Interviewer: The target is a HicB-like antitoxin domain-containing protein from Lachnospiraceae: MTYYYPAVIRKKEDGYRVDVIDLEDCYGEGKTKEEALEDARYAGVNWLLVESEESMDFPRQTHLDDIVLGEGEEKTMLAFLMPKEGWDE

The starting nanobody is: QVQLVESGGGSVQAGGSLRLSCAASGNTYRIRSMGWFRQAPGKEREGVAALNTGDGKTYYADSVKGRFTVSLDNAKNTVYLQMNSLKPEDTALYYCAAYYVSLKSLKYLEELLGYWGQGTQVTVSA

Computed backbone of the complex, before any changes:
Amino acid sequence: MTYYYPAVIRKKEDGYRVDVIDLEDCYGEGKTKEEALEDARYAGVNWLLVESEESMDFPRQTHLDDIVLGEGEEKTMLAFLMPKEGWDE
Amino acid sequence: QVQLVESGGGSVQAGGSLRLSCAASGNTYRIRSMGWFRQAPGKEREGVAALNTGDGKTYYADSVKGRFTVSLDNAKNTVYLQMNSLKPEDTALYYCAAYYVSLKSLKYLEELLGYWGQGTQVTVSA
């Protein structure tokens, strides 16, 4: 099962931060955009795994077109590939 | 990134005690949980004990409840596993793990993406 959530890429002094804006306290960091995005993907998979123990009623996705960016920010859609066996049952 | 260093493993007789330590360094401010796995030869890895760093909530496998205690020294970013009343079936390689997410159980401890140590051997002789 794959879930999709938008993320905002923010330049920092020493790298990048990527926030998965619909998932509370869910973000990645890295020296490059690619590293920060990968870290955010890992964070999102973990977030969804733990949340699934209580409910499969995950947060609604914000539509990319509805995201208002600040100076120097970028947005993208991330895919979260969940473990397959027994997870969604 | 997070680096984990385990210590405290060794050999003891049944009924004995050991205390394992796991020190975390690197991006420790992001750590939300730490815990212990074990793997005996020819067996699957299993979660043993874990602790959330924020609220201090702990989780234990049924096979170790009442015998093992997990604890945290936040100042040192170090998690401990106090193992009392050890049995031969506790013989295993014990791994420390750290995660950027708080836990609700041991259920997904092996599926969660995190950082692991190299392991420390515990051997319990009859």
């Amino acid at each position: 099962m794959t879930y999709y959530y938008p993320a905002v890429i923010r330049k920092k002094e020493d790298g990048y931060r990527v926030d998965v804006i619909d998932l509370e306290d869910c973000y990645g960091e890295g020296k490059t955009k690619e590293e920060a995005l990968e870290d955010a993907r890992y964070a999102g998979v973990n977030w969804l795994l733990v949340e699934s123990e209580e409910s499969m009623d995950f947060p609604r996705q914000t539509h990319l077109d509805d995201i208002v960016l600040g100076e120097g920010e970028e947005k993208t859609m991330l895919a979260f590939l969940m473990p397959k066996e027994g997870w969604d049952e | 990134q997070v680096q984990l260093v385990e210590s405290g493993g060794g050999s003891v007789q049944a009924g004995g005690s050991l205390r394992l330590s796991c020190a975390a360094s690197g991006n420790t401010y992001r750590i939300r949980s730490m815990g212990w796995f074990r793997q005996a030869p020819g067996k699957e890895r299993e979660g043993v004990a874990a602790l959330n760093t924020g609220d201090g909530k702990t989780y234990y496998a049924d096979s170790v409840k009442g015998r093992f205690t997990v604890s945290l020294d936040n100042a040192k970013n170090t998690v401990y596993l106090q193992m009392n009343s050890l049995k031969p079936e506790d013989t295993a390689l014990y791994y420390c793990a750290a995660y950027y997410v708080s836990l609700k159980s041991l259920k997904y401890l092996e599926e969660l993406l995190g950082y692991w140590g190299q392991g420390t051997q515990v051997t319990v002789s009859a």

Designer: Every structure and binding change here comes from a computer prediction, not a measurement.

Interviewer: Numbering each chain sequentially, does the binder mutation Arg32Pro make the association less stable?

Designer: Yes, it is predicted to become far less stable. Arg32, in CDR1, forms a salt bridge with target Asp25, whereas the variant has no reliable placement. Proline removes the charge and restricts the backbone, and either could be responsible.

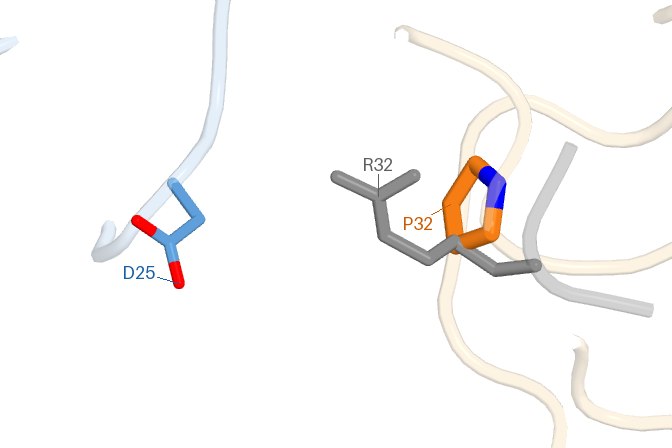
Arg32Pro beside target Asp25, with the old side chain gray, the new one orange and the target blue. In every panel, a dashed line is a polar contact in that particular model; only those that persist from model to model count as bonds in the text.

Interviewer: Is Leu112Phe affinity-enhancing, affinity-reducing or affinity-neutral?

Designer: Strongly affinity-reducing, by prediction. Leu112, in CDR3, rests against Asn46 and Leu49 on a target helix. With phenylalanine, no convincing complex emerges, perhaps because the ring fits that surface poorly.

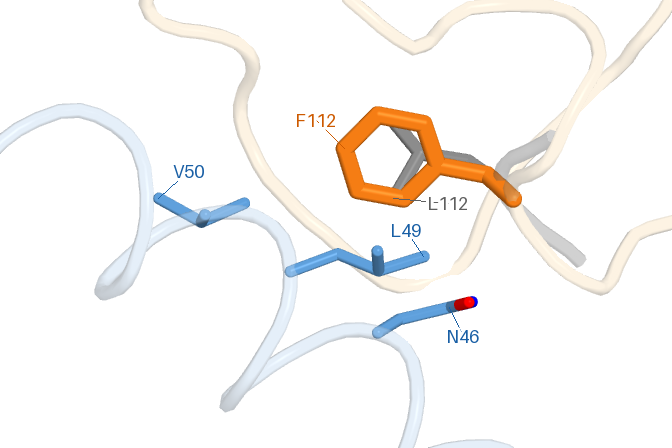
Leu112Phe with target Asn46, Leu49 and Val50.

Interviewer: How does Tyr29Asp with Tyr108Thr rank against the incumbent, our best design so far?

Designer: Below it in predicted binding. In CDR1, Tyr29 hydrogen-bonds to target Glu29, while aspartate finds no lasting partner and may be repelled. In CDR3, Tyr108 lies against target Leu49, Glu53 and Trp87. Threonine retains only Glu53, adding hydrogen bonds to it, and binder Leu112 picks up target Val50. Either mutation could account for the decline.

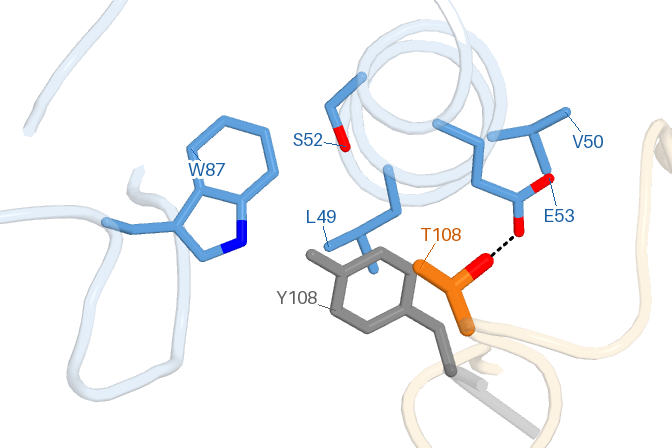
Tyr108Thr with target Leu49, Val50, Ser52, Glu53 and Trp87.

Interviewer: What's Tyr108Ser likely to do to binding?

Designer: It is expected to diminish it. Like threonine, serine hydrogen-bonds to target Glu53 but gives up Leu49 and Trp87, and binder Leu112 again reaches target Val50. These gains apparently cannot replace the ring's broad packing surface.

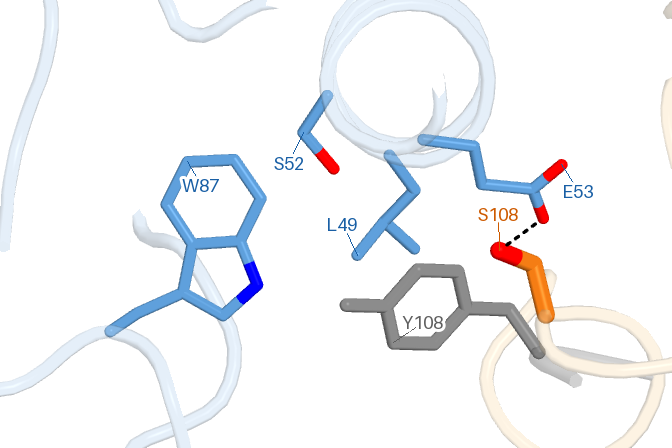
Tyr108Ser with target Leu49, Ser52, Glu53 and Trp87.

Interviewer: Does Ser102Glu make the association less stable?

Designer: No, predicted stability is about the same. Either side chain at this CDR3 position only grazes target Val50, which may explain the indifference. Binder Lys107 gains contact with target Glu53, but the starting design remains the incumbent.

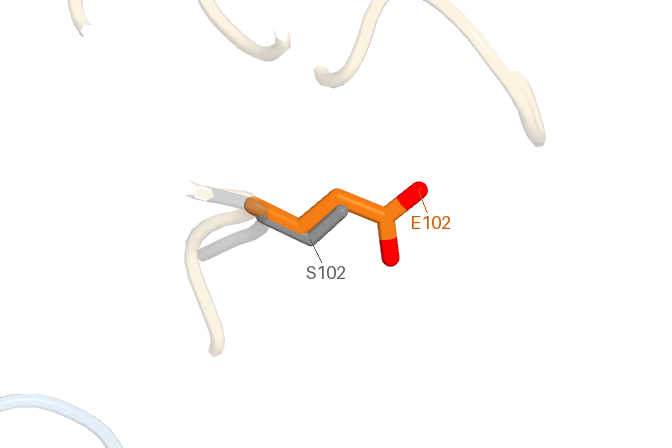
Ser102Glu, with no target residue near enough to draw.

Interviewer: How would you categorise Val101Ile together with Tyr108Phe?

Designer: As affinity-enhancing in the prediction, so both are carried forward. Val101, in CDR3, touches target Asn46 and Val50, and the larger isoleucine also reaches Trp47. Phe108 keeps tyrosine's contacts with target Leu49, Glu53 and Trp87, suggesting the hydroxyl is dispensable. Better hydrophobic packing is plausible, but neither mutation can be credited separately.

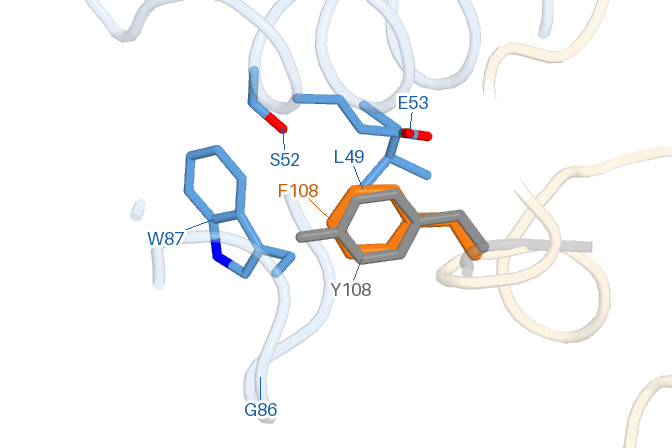
Tyr108Phe with target Leu49, Ser52, Glu53, Gly86 and Trp87.

Interviewer: Where does Tyr29Arg rank against the incumbent?

Designer: Above it in predicted binding, and it becomes the new incumbent. The hydrogen bond to Glu29, on a target strand, gives way to a salt bridge. A long, positive side chain seems to suit this acidic patch.

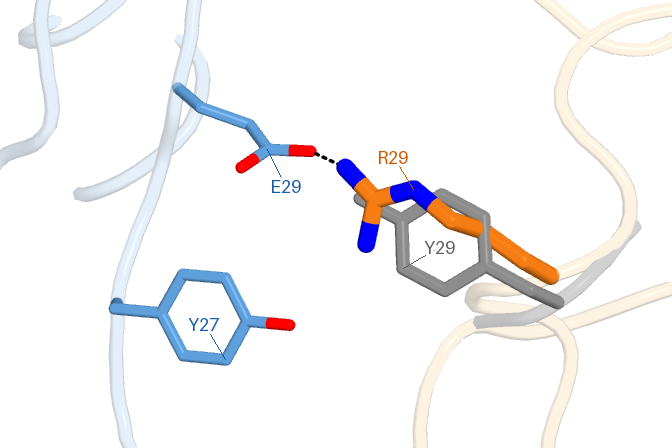
Tyr29Arg with target Tyr27 and Glu29.

Interviewer: What's Phe108Met likely to do to binding?

Designer: It is predicted to diminish it greatly. Phenylalanine sits against target Leu49, Glu53 and Trp87, but the methionine variant cannot be placed with confidence. Methionine is hydrophobic too, so the flat, rigid ring probably matters.

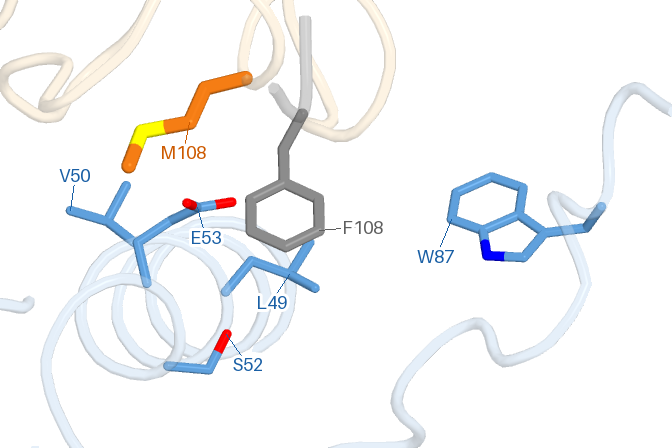
Phe108Met with target Leu49, Val50, Ser52, Glu53 and Trp87.

Interviewer: Do Ile101Gln and Leu113Tyr together make the association less stable?

Designer: No, modelled stability is about the same, and the incumbent stays. Gln101 still touches target Asn46 and Val50. In CDR3, Tyr113 preserves leucine's packing against target Tyr42 and Val45, and its backbone still hydrogen-bonds to Asn46. Binder Phe108 loses target Trp87. The mutations could each be neutral or could cancel out.

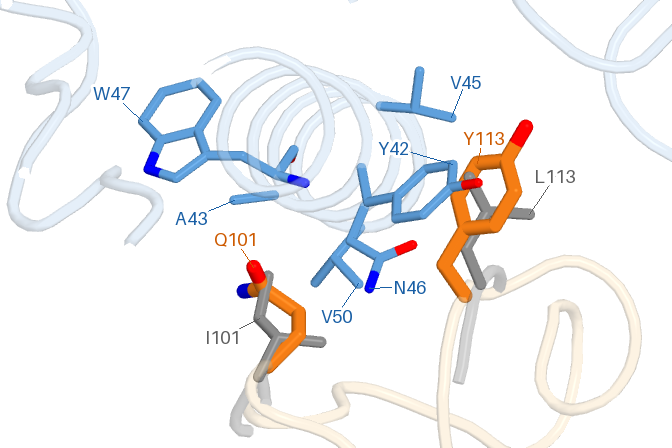
Leu113Tyr and Ile101Gln with target Tyr42, Ala43, Val45, Asn46, Trp47 and Val50.

Interviewer: Which category fits Glu111Tyr with Leu112Tyr?

Designer: Strongly affinity-reducing, as computed. In the incumbent's CDR3, Glu111 touches target Pro83, and Leu112 meets target Asn46 and Leu49. The variant has no dependable binding arrangement. That echoes Leu112Phe, though Glu111Tyr may contribute.

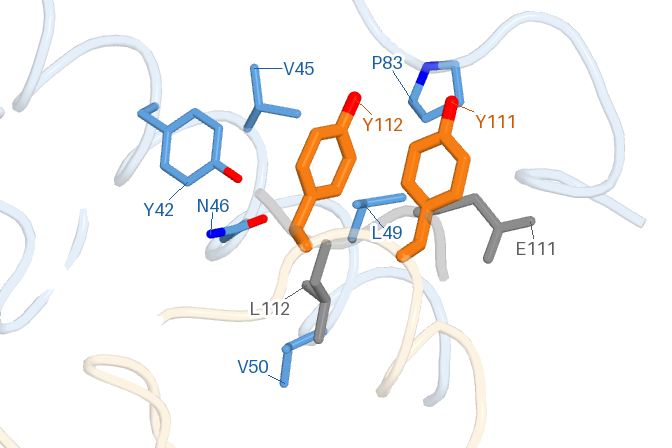
Leu112Tyr and Glu111Tyr with target Tyr42, Val45, Asn46, Leu49, Val50 and Pro83.

Interviewer: How should Arg30Lys with Leu112Met be ranked?

Designer: Far below the incumbent in predicted binding, with its placement uncertain. Arg30, in CDR1, forms salt bridges with target Glu29 and Asp39 and hydrogen-bonds to the backbone of target Tyr27. Lysine keeps the charge but lacks arginine's forked hydrogen-bonding tip, while methionine lacks the branched shape that Leu112 presents to target Asn46 and Leu49. Either loss could matter.

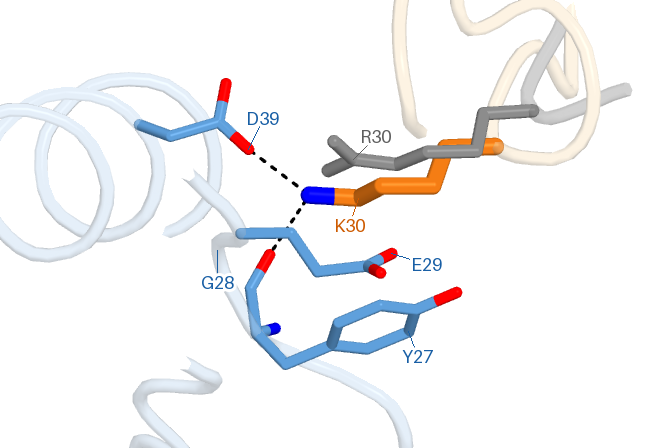
Arg30Lys with target Tyr27, Gly28, Glu29 and Asp39.

Interviewer: What's Ile101Leu likely to do to binding?

Designer: It is expected to diminish it sharply. Both isomers touch target Asn46 and Val50. Binder Phe108 loses target Trp87, but that also happens in the glutamine-containing variant, which holds level. Moving the side chain's branch may matter, but the contacts don't explain so large a drop.

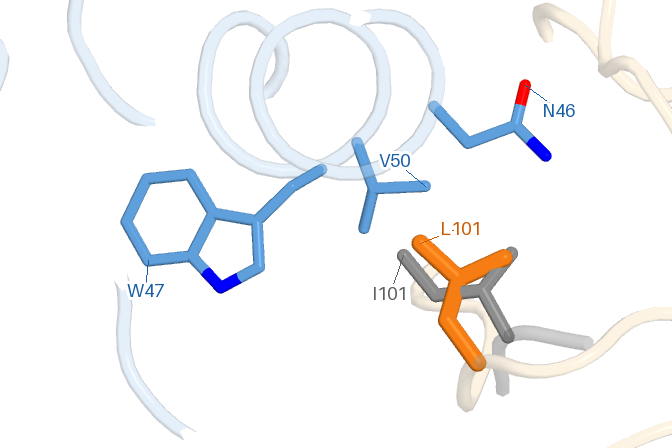
Ile101Leu with target Asn46, Trp47 and Val50.

Interviewer: Does Leu113Tyr alone make the association less stable?

Designer: No, it is predicted to become more stable, and Tyr113 joins the incumbent. The packing against target Tyr42 and Val45 and the backbone hydrogen bond to Asn46 are retained, so no new partner explains the gain. The ring may simply cover that surface better. This also suggests that Ile101Gln offsets the benefit when the two are paired.

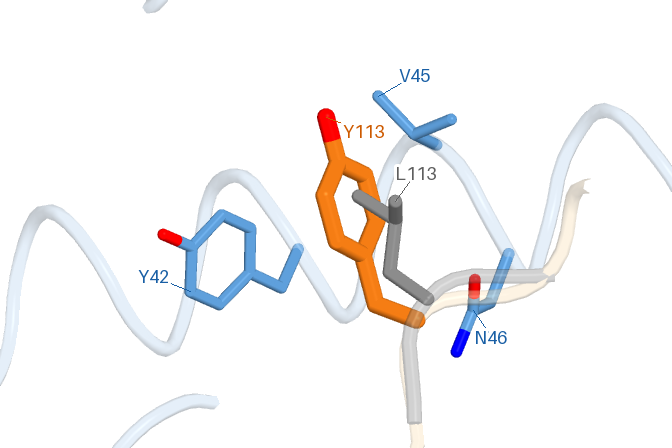
Leu113Tyr with target Tyr42, Val45 and Asn46.

Interviewer: How would you categorise Leu112Glu?

Designer: Strongly affinity-reducing, according to the prediction. Leucine's fit against target Asn46 and Leu49 gives way to a complex too uncertain to interpret. A charge is probably unwelcome there, and since phenylalanine also fares badly, shape seems to count as well.

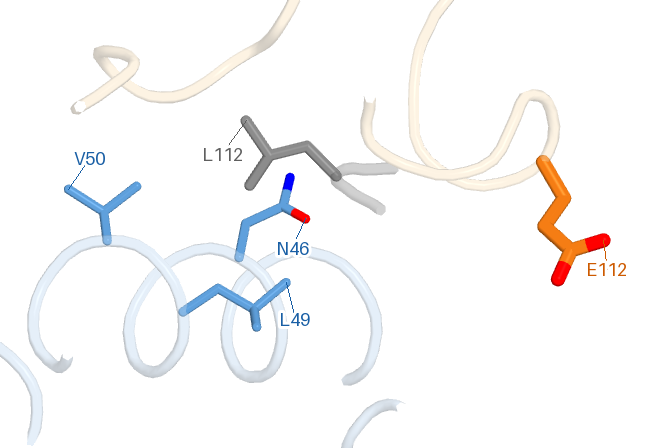
Leu112Glu, laid onto the earlier design's pose, with target Asn46, Leu49 and Val50.

Interviewer: Where does Ile101Thr rank against the incumbent?

Designer: Below it in modelled binding. Threonine keeps target Asn46 and Val50 and adds a hydrogen bond to Asn46, but misses Trp47, which isoleucine reaches in some predictions. Binder Arg32 also regains its salt bridge to target Asp25, absent in the incumbent. Threonine branches like isoleucine, so its smaller size or its polarity may be the cost.

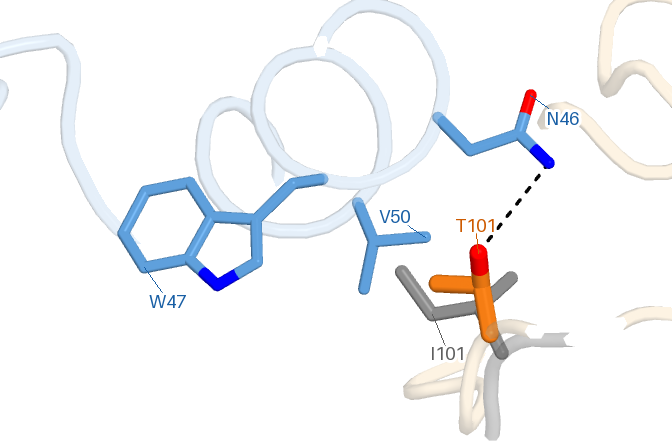
Ile101Thr with target Asn46, Trp47 and Val50.

Interviewer: What are Arg29Asn and Tyr100Arg together likely to do to binding?

Designer: They are predicted to diminish it. Tyr100, in CDR3, only brushes target Asp39, and arginine forms a salt bridge there. However, Asn29 loses the bridge to target Glu29, and binder Arg30 loses its hydrogen bond to the backbone of target Tyr27. The losses may outweigh the new bridge, though neither mutation is isolated.

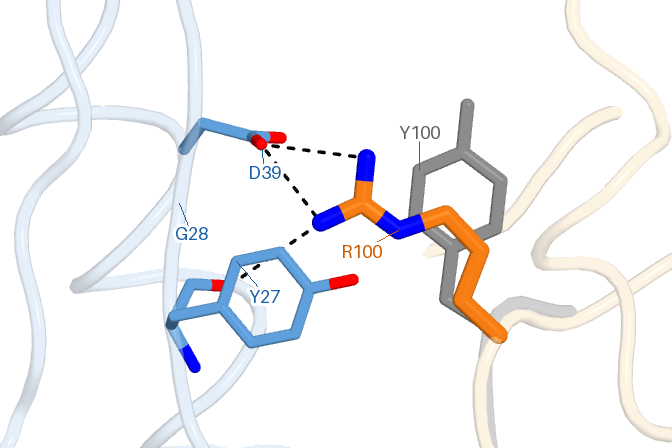
Tyr100Arg with target Tyr27, Gly28 and Asp39.

Interviewer: Which design is best overall?

Designer: The one carrying Tyr29Arg, Val101Ile, Tyr108Phe and Leu113Tyr. It is predicted to bind far better than the start, with a confidently modelled interface. Its sequence is: QVQLVESGGGSVQAGGSLRLSCAASGNTRRIRSMGWFRQAPGKEREGVAALNTGDGKTYYADSVKGRFTVSLDNAKNTVYLQMNSLKPEDTALYYCAAYYISLKSLKFLEELYGYWGQGTQVTVSA

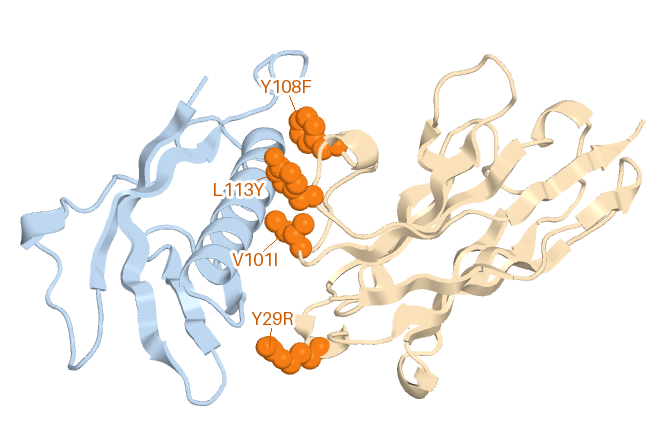
The final complex, with the target pale blue, the binder pale orange and the side chains that differ from the start as orange spheres.

Interviewer: What does this target want from a binder?

Designer: The predictions favor positive charge facing its acidic residues. In CDR1, Arg29 and Arg30 pair with target Glu29, and Arg30 also holds target Asp39 and the Tyr27 backbone. In CDR3, Lys104 bridges to target Glu51 and Glu54, and Ser105 hydrogen-bonds to target Glu53, although no trial varies those two positions.

Along the target's helical surface, they favor closely fitted, largely hydrophobic side chains. That means isoleucine at 101 against target Asn46, Trp47 and Val50, and an aromatic ring at 108 against target Leu49, Glu53 and Trp87. It also means leucine at 112 against target Asn46 and Leu49, and tyrosine at 113 against target Tyr42 and Val45.

They disfavor proline at binder position 32, leucine or threonine at 101, losing the ring at 108, and phenylalanine or glutamate at 112. Other replacements at 112, lysine at 30, and aspartate or asparagine at 29 are suspect, but appear only in paired mutations. In these predictions, an added hydrogen bond does not make up for lost packing, and even a swap between isomers can be costly.